# Designing a minibinder for the ATP synthase epsilon chain

The target is the ATP synthase epsilon chain from unclassified Elusimicrobiota: MKKIKLTVLTPDRTLLSSKETESITIPAFEGEMGILPGHAPYIVQLKEGILRYKAGGKEDFMAIFWGFARIKGDEVTVLTEMGELVKEINEEKARQEYQRAKDAMNMKGADLDLDSAQASIKKAIVRIKVAELRRKRNI

The starting design is a helical minibinder of 79 residues: MKKKVIDLSRFEKLKFAEELREKNGMPVNPEDVDEAMELFDRFESAKNEEDMAEVFEEIKKMTEQGLVVLIALLRRRRQ

The predicted pose of the binder on its target:
């Protein structure tokens, strides 16, 4: 059975570089999508969500907020404007950020940017989901 | 009516490449920026599935250096 090499790139850092994996699931626009090796090269647009991959018999996760996945032979390259590792996400802070963004949307003021508040809510939701998955694995 | 979203002088391209090289550790050069800017313009101008398919064909061929520049440009546009 062939392994799939996963690379995850952001403008600020390389999160994974040619990581050998047994399976990869990406947060495609229509929902979670499993990657199969050996298909013709294709590009998938990503929405905010959870990138899942299995390596060394263990499943791991990260938060992806927007980007693309390039599938090419045995290689998957995820290009994202921002990605966060499981260890970097704090559940308490993510829930606080969610509440702050919700509170900001309820405020009236000349400086309120509704699009920015909605984007913050979406990011917080993804972080909360990753933290919940991490917590369930510890139980 | 959109034309170009981002227009960078030669100096700005050199600075952009240097920043990405320092942050990401990839050997990005000004030519990678030029290639990515052309594709970025096509991405931002795409109106239908056919236009986007042409952009995706070019993304399939790009180096990781070019891709990092592309996603950096798209991030700037979205902010």
């Amino acid at each position: 059975m062939k392994k799939i090499k996963l690379t995850v790139l952001t403008p600020d850092r390389t999160l994974l570089s040619s990581k050998e994996t047994e399976s990869i699931t990406i947060p495609a626009f229509e929902g979670e999508m499993g990657i199969l090796p050996g298909h013709a090269p294709y590009i998938v647009q990503l929405k905010e969500g959870i990138l899942r991959y299995k390596a060394g018999g263990k499943e791991d996760f990260m938060a992806i907020f927007w980007g693309f996945a390039r599938i090419k032979g045995d290689e998957v390259t995820v290009l994202t404007e921002m990605g966060e590792l499981v260890k970097e996400i704090n559940e308490e802070k993510a829930r606080q950020e969610y509440q702050r963004a919700k509170d900001a949307m309820n405020m009236k003021g000349a400086d309120l940017d509704l699009d920015s508040a909605q984007a913050s809510i979406k990011k917080a939701i993804v972080r909360i989901k990753v933290a919940e998955l991490r917590r369930k694995r510890n139980i | 009516m959109k034309k170009k979203v981002i227009d960078l002088s030669r100096f700005e391209k050199l600075k952009f490449a240097e920043e990405l090289r320092e942050k990401n550790g990839m050997p990005v050069n000004p030519e990678d920026v030029d290639e990515a800017m052309e594709l970025f313009d096509r991405f931002e101008s795409a109106k239908n599935e056919e236009d986007m398919a042409e952009v995706f064909e070019e993304i399939k061929k790009m180096t990781e250096q070019g891709l990092v520049v592309l996603i950096a440009l798209l991030r700037r546009r979205r902010q």

The site spans several target strands and their loops. The target's L9, P11, I43, W66, F68 and L79 offer nonpolar surface, while its D12, R13, R70, K72 and E81 carry charge. The binder meets them mainly with helices 1, 3 and 4.

All structures and effects on binding here come from a predictive model, with no laboratory measurement behind them. Each step modifies the baseline, the best design so far, and is compared with it.

Step 1. The replacements M26→L and K60→M are predicted to stabilize the complex greatly. Loop residue L26 rests against target L9, which methionine only grazed. In helix 3, M60 loses lysine's hydrogen bond to target P41 but extends its packing from target P41 and I43 to R70 and K72. Removing a positive charge beside these basic residues plausibly helps, though the two replacements are not tested separately. Both enter the baseline.

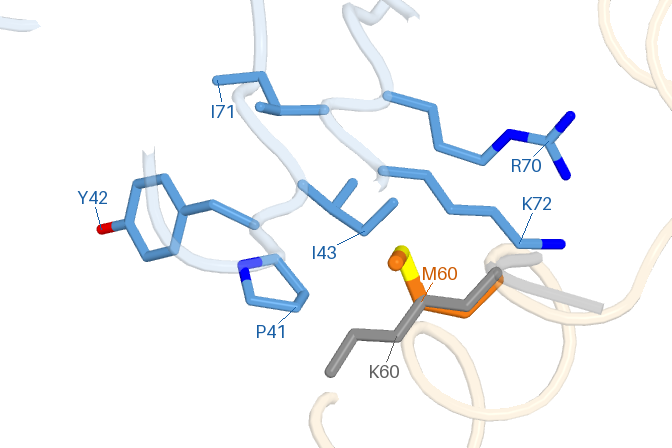
K60→M near target P41, I43, R70 and K72, with the old side chain gray, the new one orange and target residues blue. These views use one predicted model apiece and draw its polar contacts as dashes; the text counts only contacts that most of the models share.

Step 2. With V5→P, E22→R, F56→L and V68→L, the modelled interaction gets stronger. Positions 5 and 22 make no lasting target contact, and L56 touches target I43 as phenylalanine did. In helix 4, L68 reaches target L9, where valine only skimmed the surface, and binder N24 gains hydrogen bonds to the target backbone. Either change could contribute, and all four replacements are kept.

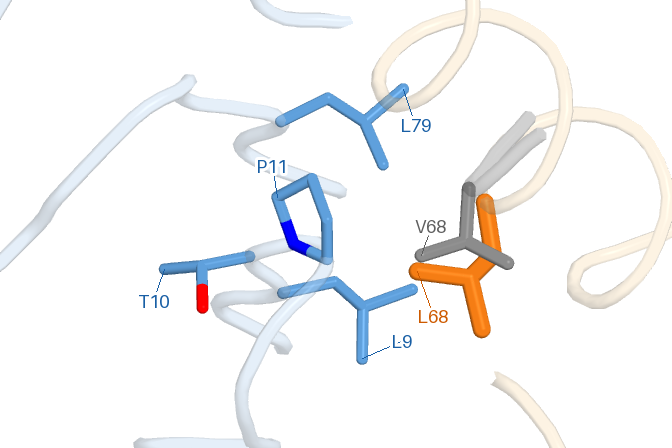
V68→L beside target L9, T10, P11 and L79.

Step 3. Combining N24→R, I59→V, L67→Q and R75→G leaves the design far behind in the prediction. R24 retains only part of asparagine's hydrogen bonding around target T10 to T14. V59 loses a backbone hydrogen bond to target R70, Q67 lets go of target R70 and T77, and G75 gives up both packing and a salt bridge with target D12. The losses are too widespread to assign, and the baseline stands.

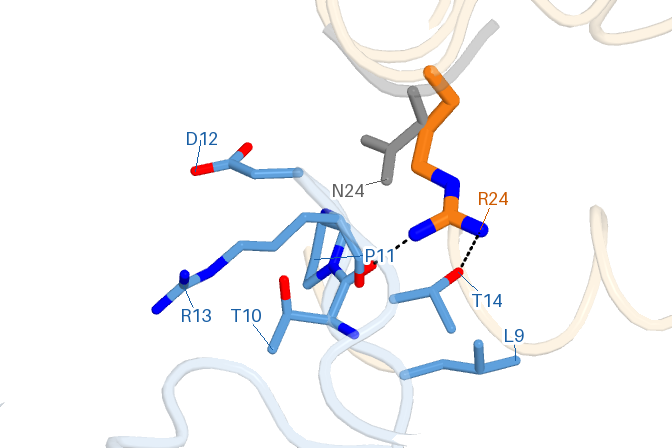
N24→R near target T10 to T14, with the old binder laid onto the new pose.

Step 4. The pair L67→Q and I71→Q is predicted to be highly deleterious. The model cannot place this variant reliably, so its contacts are unknown. Both original helix 4 side chains cover target L79, and binder I71 also meets target P11, W66 and F68. Burying polar amides there is probably costly, and neither is kept.

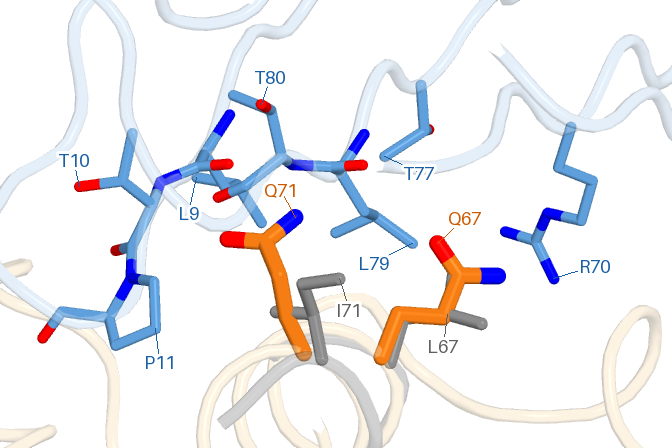
I71→Q and L67→Q near target P11, R70 and L79, with the variant laid onto the earlier pose.

Step 5. After E64→V, L68→I, L70→A and R78→F, the design is much less likely to bind, by the model. Again no dependable pose emerges. In the baseline, L68 touches target L9, L70 touches target F68, and R78 lies against target W66 while pairing with E81. Disturbing several helix 4 supports at once may explain the result, and the set is dropped.

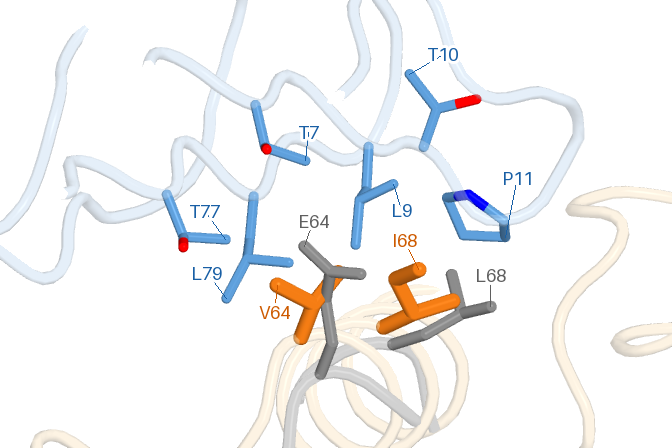
L68→I and E64→V near target T7, L9 and T77, with the variant superposed on the earlier pose.

Step 6. Together, K23→T, E64→L and A72→V are predicted to destabilize the complex. In helix 1, uncharged T23 cannot keep lysine's salt bridge with target D12. L64 reaches target T77 and V72 still meets target P11, but binder L20, L67 and L68 each lose packing. These losses seem to outweigh the gain, and the baseline is unchanged.

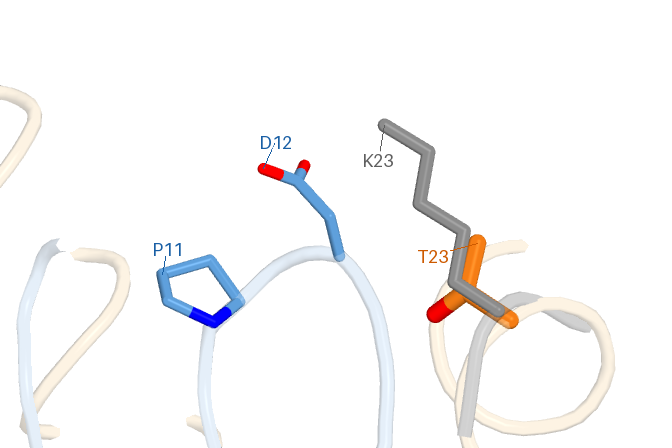
K23→T beside target P11 and D12.

Step 7. The design carrying E64→L, I71→F and R75→V comes out ahead in the prediction. L64 covers target T7, L9 and T77, a patch that glutamate hardly engaged. The larger F71 keeps isoleucine's contacts with target P11, W66, F68, L79 and T80, and adds G67 and E81. V75 stays against target P11 and E81 but loses the salt bridge with D12. Broader nonpolar coverage apparently compensates, and all three join the baseline.

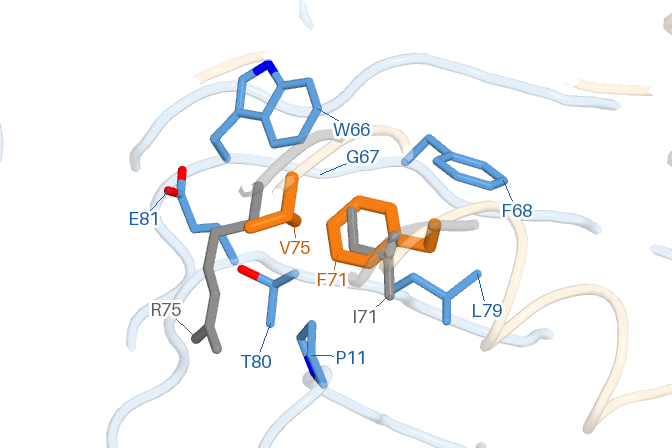
I71→F and R75→V among target P11, W66, F68, L79 and E81.

Step 8. With L74→M, V75→L and R78→A, the modelled interaction gets weaker. Position 74 remains marginal, and L75 adds contact with target W66. A78, however, loses arginine's contact with that ring and its salt bridge with target E81, which seems the likeliest cost. None is carried forward.

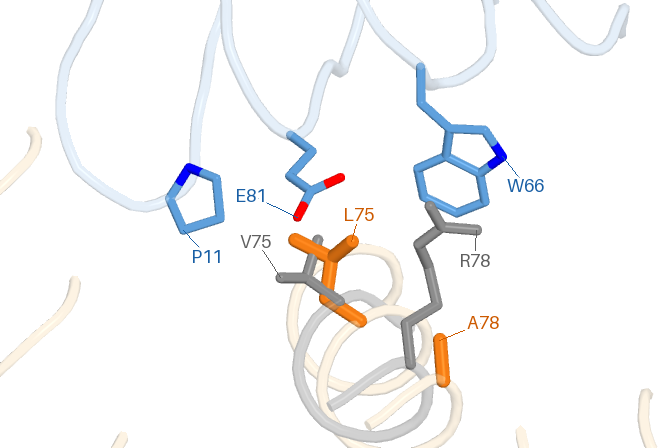
V75→L and R78→A near target P11, W66 and E81.

Step 9. The replacements I59→V, A72→Y and V75→I are predicted to be deleterious. Each keeps its target partners: I43 and R70 for V59, P11 for Y72, and P11 and E81 for I75. Tyrosine may be bulky for an alanine's place, but the contacts do not explain the result. The baseline stays.

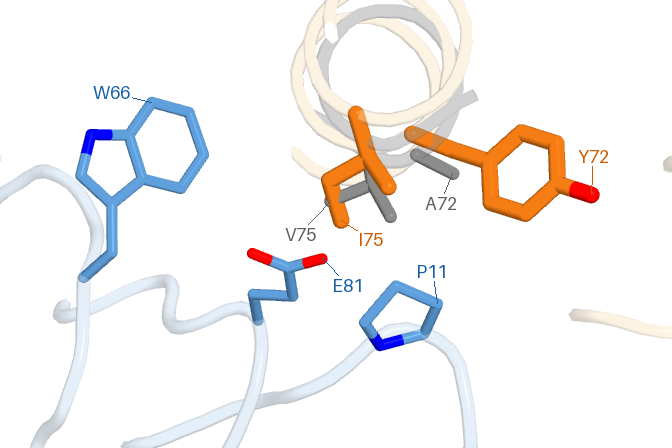
V75→I and A72→Y near target P11, W66 and E81.

Step 10. Making K15→R, G66→A and V69→A is predicted to be neutral. These positions in helices 1 and 4 have no persistent target contact before or after, and the replacements are not adopted.

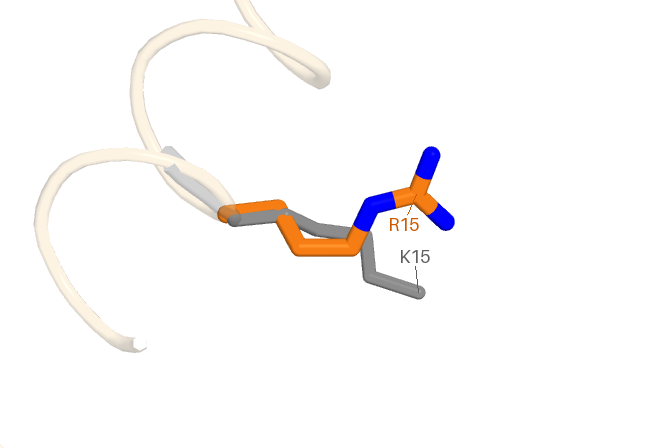
K15→R, with no target residue near enough to draw.

Step 11. K23→R, L67→H and F71→V make the design far less likely to bind, by the model. R23 preserves the salt bridge with target D12, while H67 gains a hydrogen bond to target R70 and loses T77. Of phenylalanine's broad patch, the small V71 reaches only target P11 and F68, probably leaving the site underfilled. Binder M60 also loses hold of target R70. The variant is discarded.

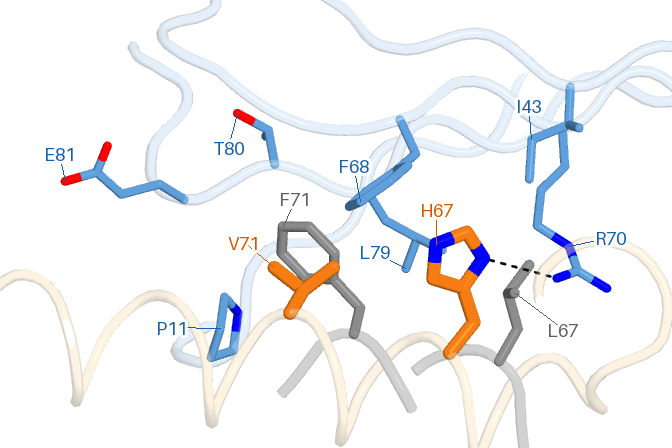
F71→V and L67→H among target P11, F68, R70 and L79.

Step 12. The combination N24→D, L56→F, L64→Y and L74→I is predicted to destabilize the complex severely. With no trustworthy pose, only the old contacts offer clues. Aspartate lacks the amide with which N24 can donate hydrogen bonds to the target backbone, and it brings negative charge near target D12. Tyrosine might also crowd the place of L64 over target T7, L9 and T77. Nothing is retained.

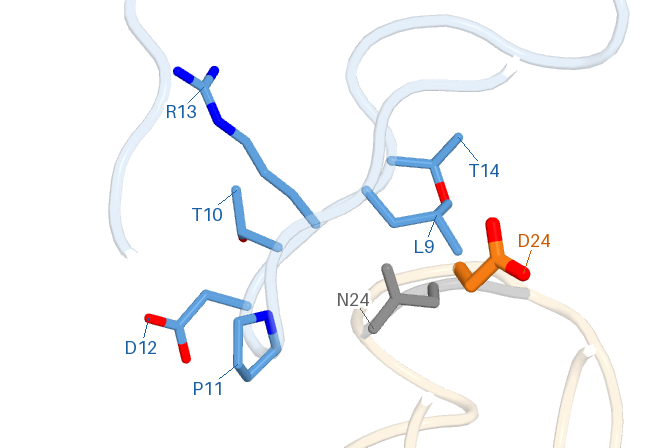
N24→D near target T10 to T14, with the variant laid onto the earlier pose.

Step 13. With K23→R and F71→L, the design comes out behind in the prediction. R23 still pairs with target D12. L71 holds target P11, L79 and T80 and adds T10, but no longer reaches W66, G67, F68 or E81. This suggests that a nonpolar side chain here also needs breadth. The baseline holds.

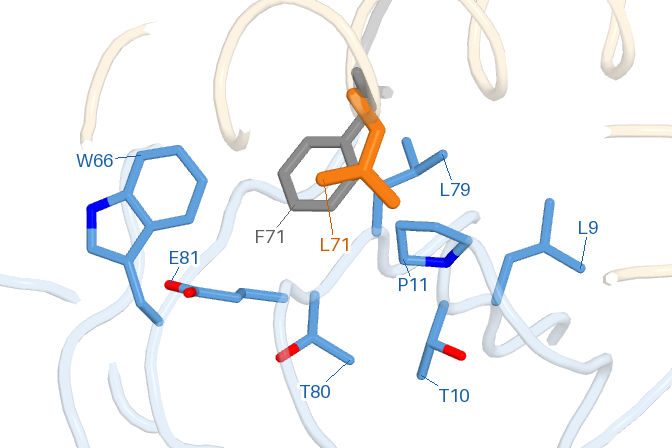
F71→L among target T10, P11, W66, L79 and T80.

Step 14. M1→G, L14→E, K23→R and L74→I leave the modelled interaction about the same. Binder positions 1 and 14 lie off the interface, R23 keeps the salt bridge with target D12, and I74 settles against target W66 without evident benefit. None is kept, but the tolerance of R23 points to F71→L as the likely cost in step 13.

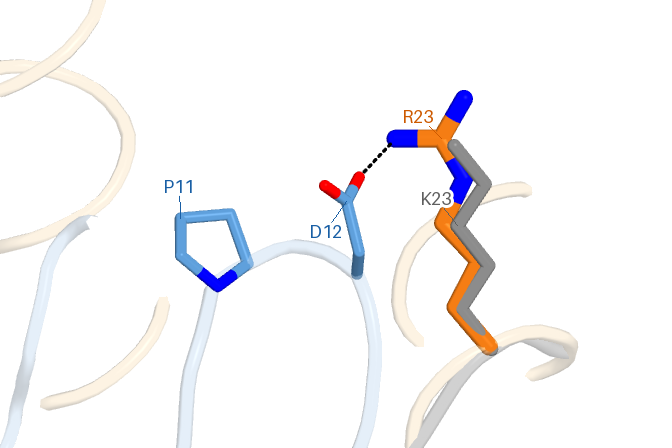
K23→R beside target P11 and D12.

Step 15. The set L26→D, L64→V, F71→L and A72→S is predicted to be strongly deleterious. D26 loses an already faint contact with target L9, the shorter V64 only brushes the target strands, and S72 loosens from target P11. L71 again misses target W66, G67 and E81. Packing appears to thin along much of helix 4, and the set is rejected.

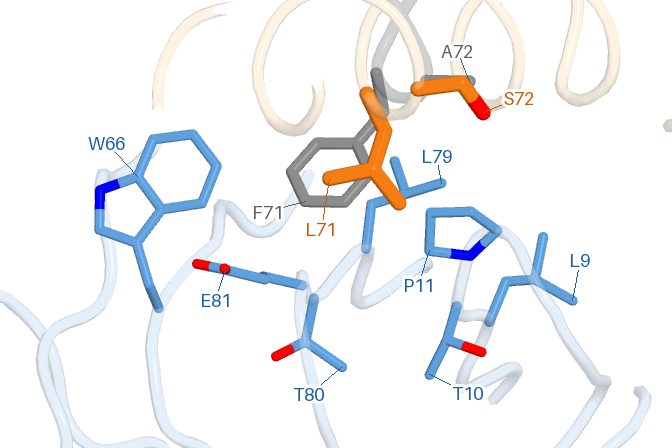
F71→L and A72→S near target P11, W66, L79 and T80.

Step 16. After L26→V, M60→A and F71→M, the design is less likely to bind, by the model. V26 makes no stable target contact, while M71 keeps phenylalanine's partners except target E81. A60 touches target P41 and Y42 but loses packing with I43, R70 and K72, along with the backbone hydrogen bond to K72. Length at position 60 may therefore matter, though it is not isolated here. The baseline remains.

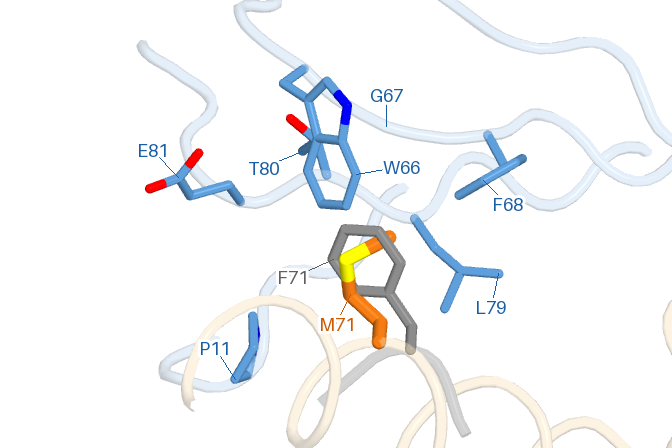
F71→M among target P11, W66, F68, L79 and E81.

Step 17. P30→V and L39→T come out level with the baseline in the prediction. Neither helix 2 position engages the target with either side chain, and both replacements are left out.

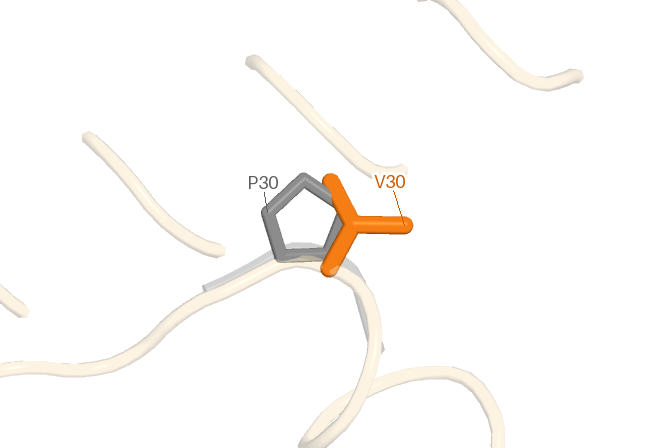
P30→V, with no target residue within drawing range.

Step 18. With K23→N, N24→W, L56→V and M60→N, the modelled interaction gets much weaker. N23 trades the salt bridge with target D12 for a hydrogen bond to the backbone of P11. Bulky W24 loses the hydrogen bonds to target P11 and T14. V56 still meets target I43, but polar N60 keeps only a backbone hydrogen bond to target K72. Losses in both helices 1 and 3 probably contribute, and none of the replacements is kept.

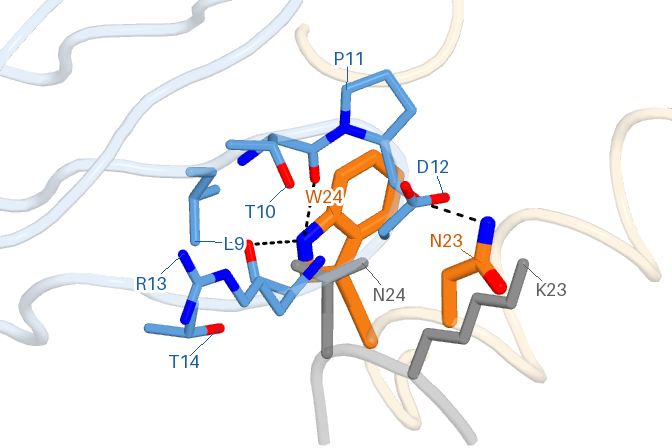
N24→W and K23→N near target T10 to T14.

Step 19. The pair D7→Y and L14→E is predicted to be neutral. Both binder positions, in a loop and helix 1 respectively, stay off the interface, and the baseline is retained.

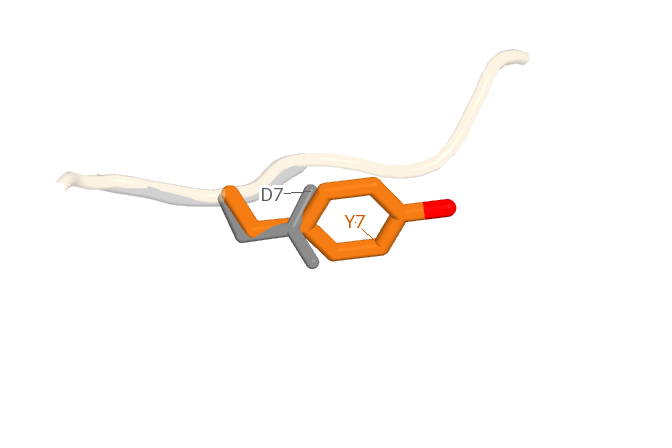
D7→Y, with no target residue close enough to show.

The best design is the baseline from step 7, which comes out far ahead of the start in the prediction and has a confidently modelled interface. It carries V5→P, E22→R, M26→L, F56→L, K60→M, E64→L, V68→L, I71→F and R75→V.

Its sequence is: MKKKPIDLSRFEKLKFAEELRRKNGLPVNPEDVDEAMELFDRFESAKNEEDMAEVLEEIMKMTLQGLLVLFALLVRRRQ

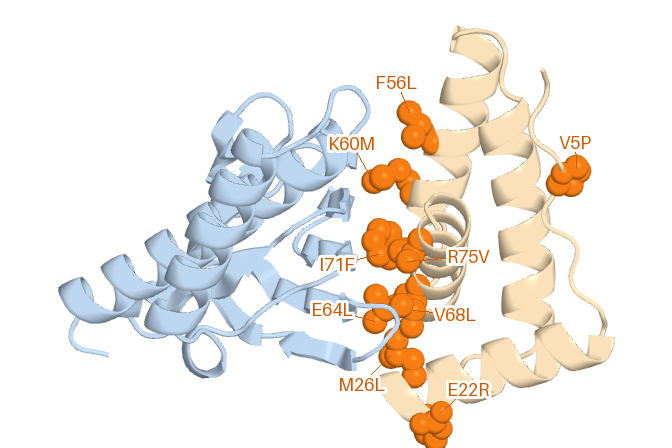
The whole final complex, with the target pale blue, the binder pale orange and side chains that differ from the start as orange spheres.

Against this target, the predictions favor a nonpolar face on helix 4, centered on a broad aromatic side chain at binder position 71 that spans target P11, W66, F68 and L79. Leucines at 64, 67 and 68 cover the neighboring strands, while compact A72 and V75 sit against target P11. In helix 3, they favor a long, uncharged methionine at 60 beside target R70 and K72, with L56 and I59 against target I43.

Around this core, the favored polar residues are asparagine at binder position 24 for hydrogen bonds to the target backbone, lysine or arginine at 23 for target D12, and arginine at 78 for target W66 and E81. Because replacements come in groups, these individual preferences are inferences. The predictions disfavor designs that shrink positions 60 or 71, put polar side chains at 67 or 71, replace N24, or remove the positive charge at 23 or 78. Replacements confined to positions off the interface make little predicted difference.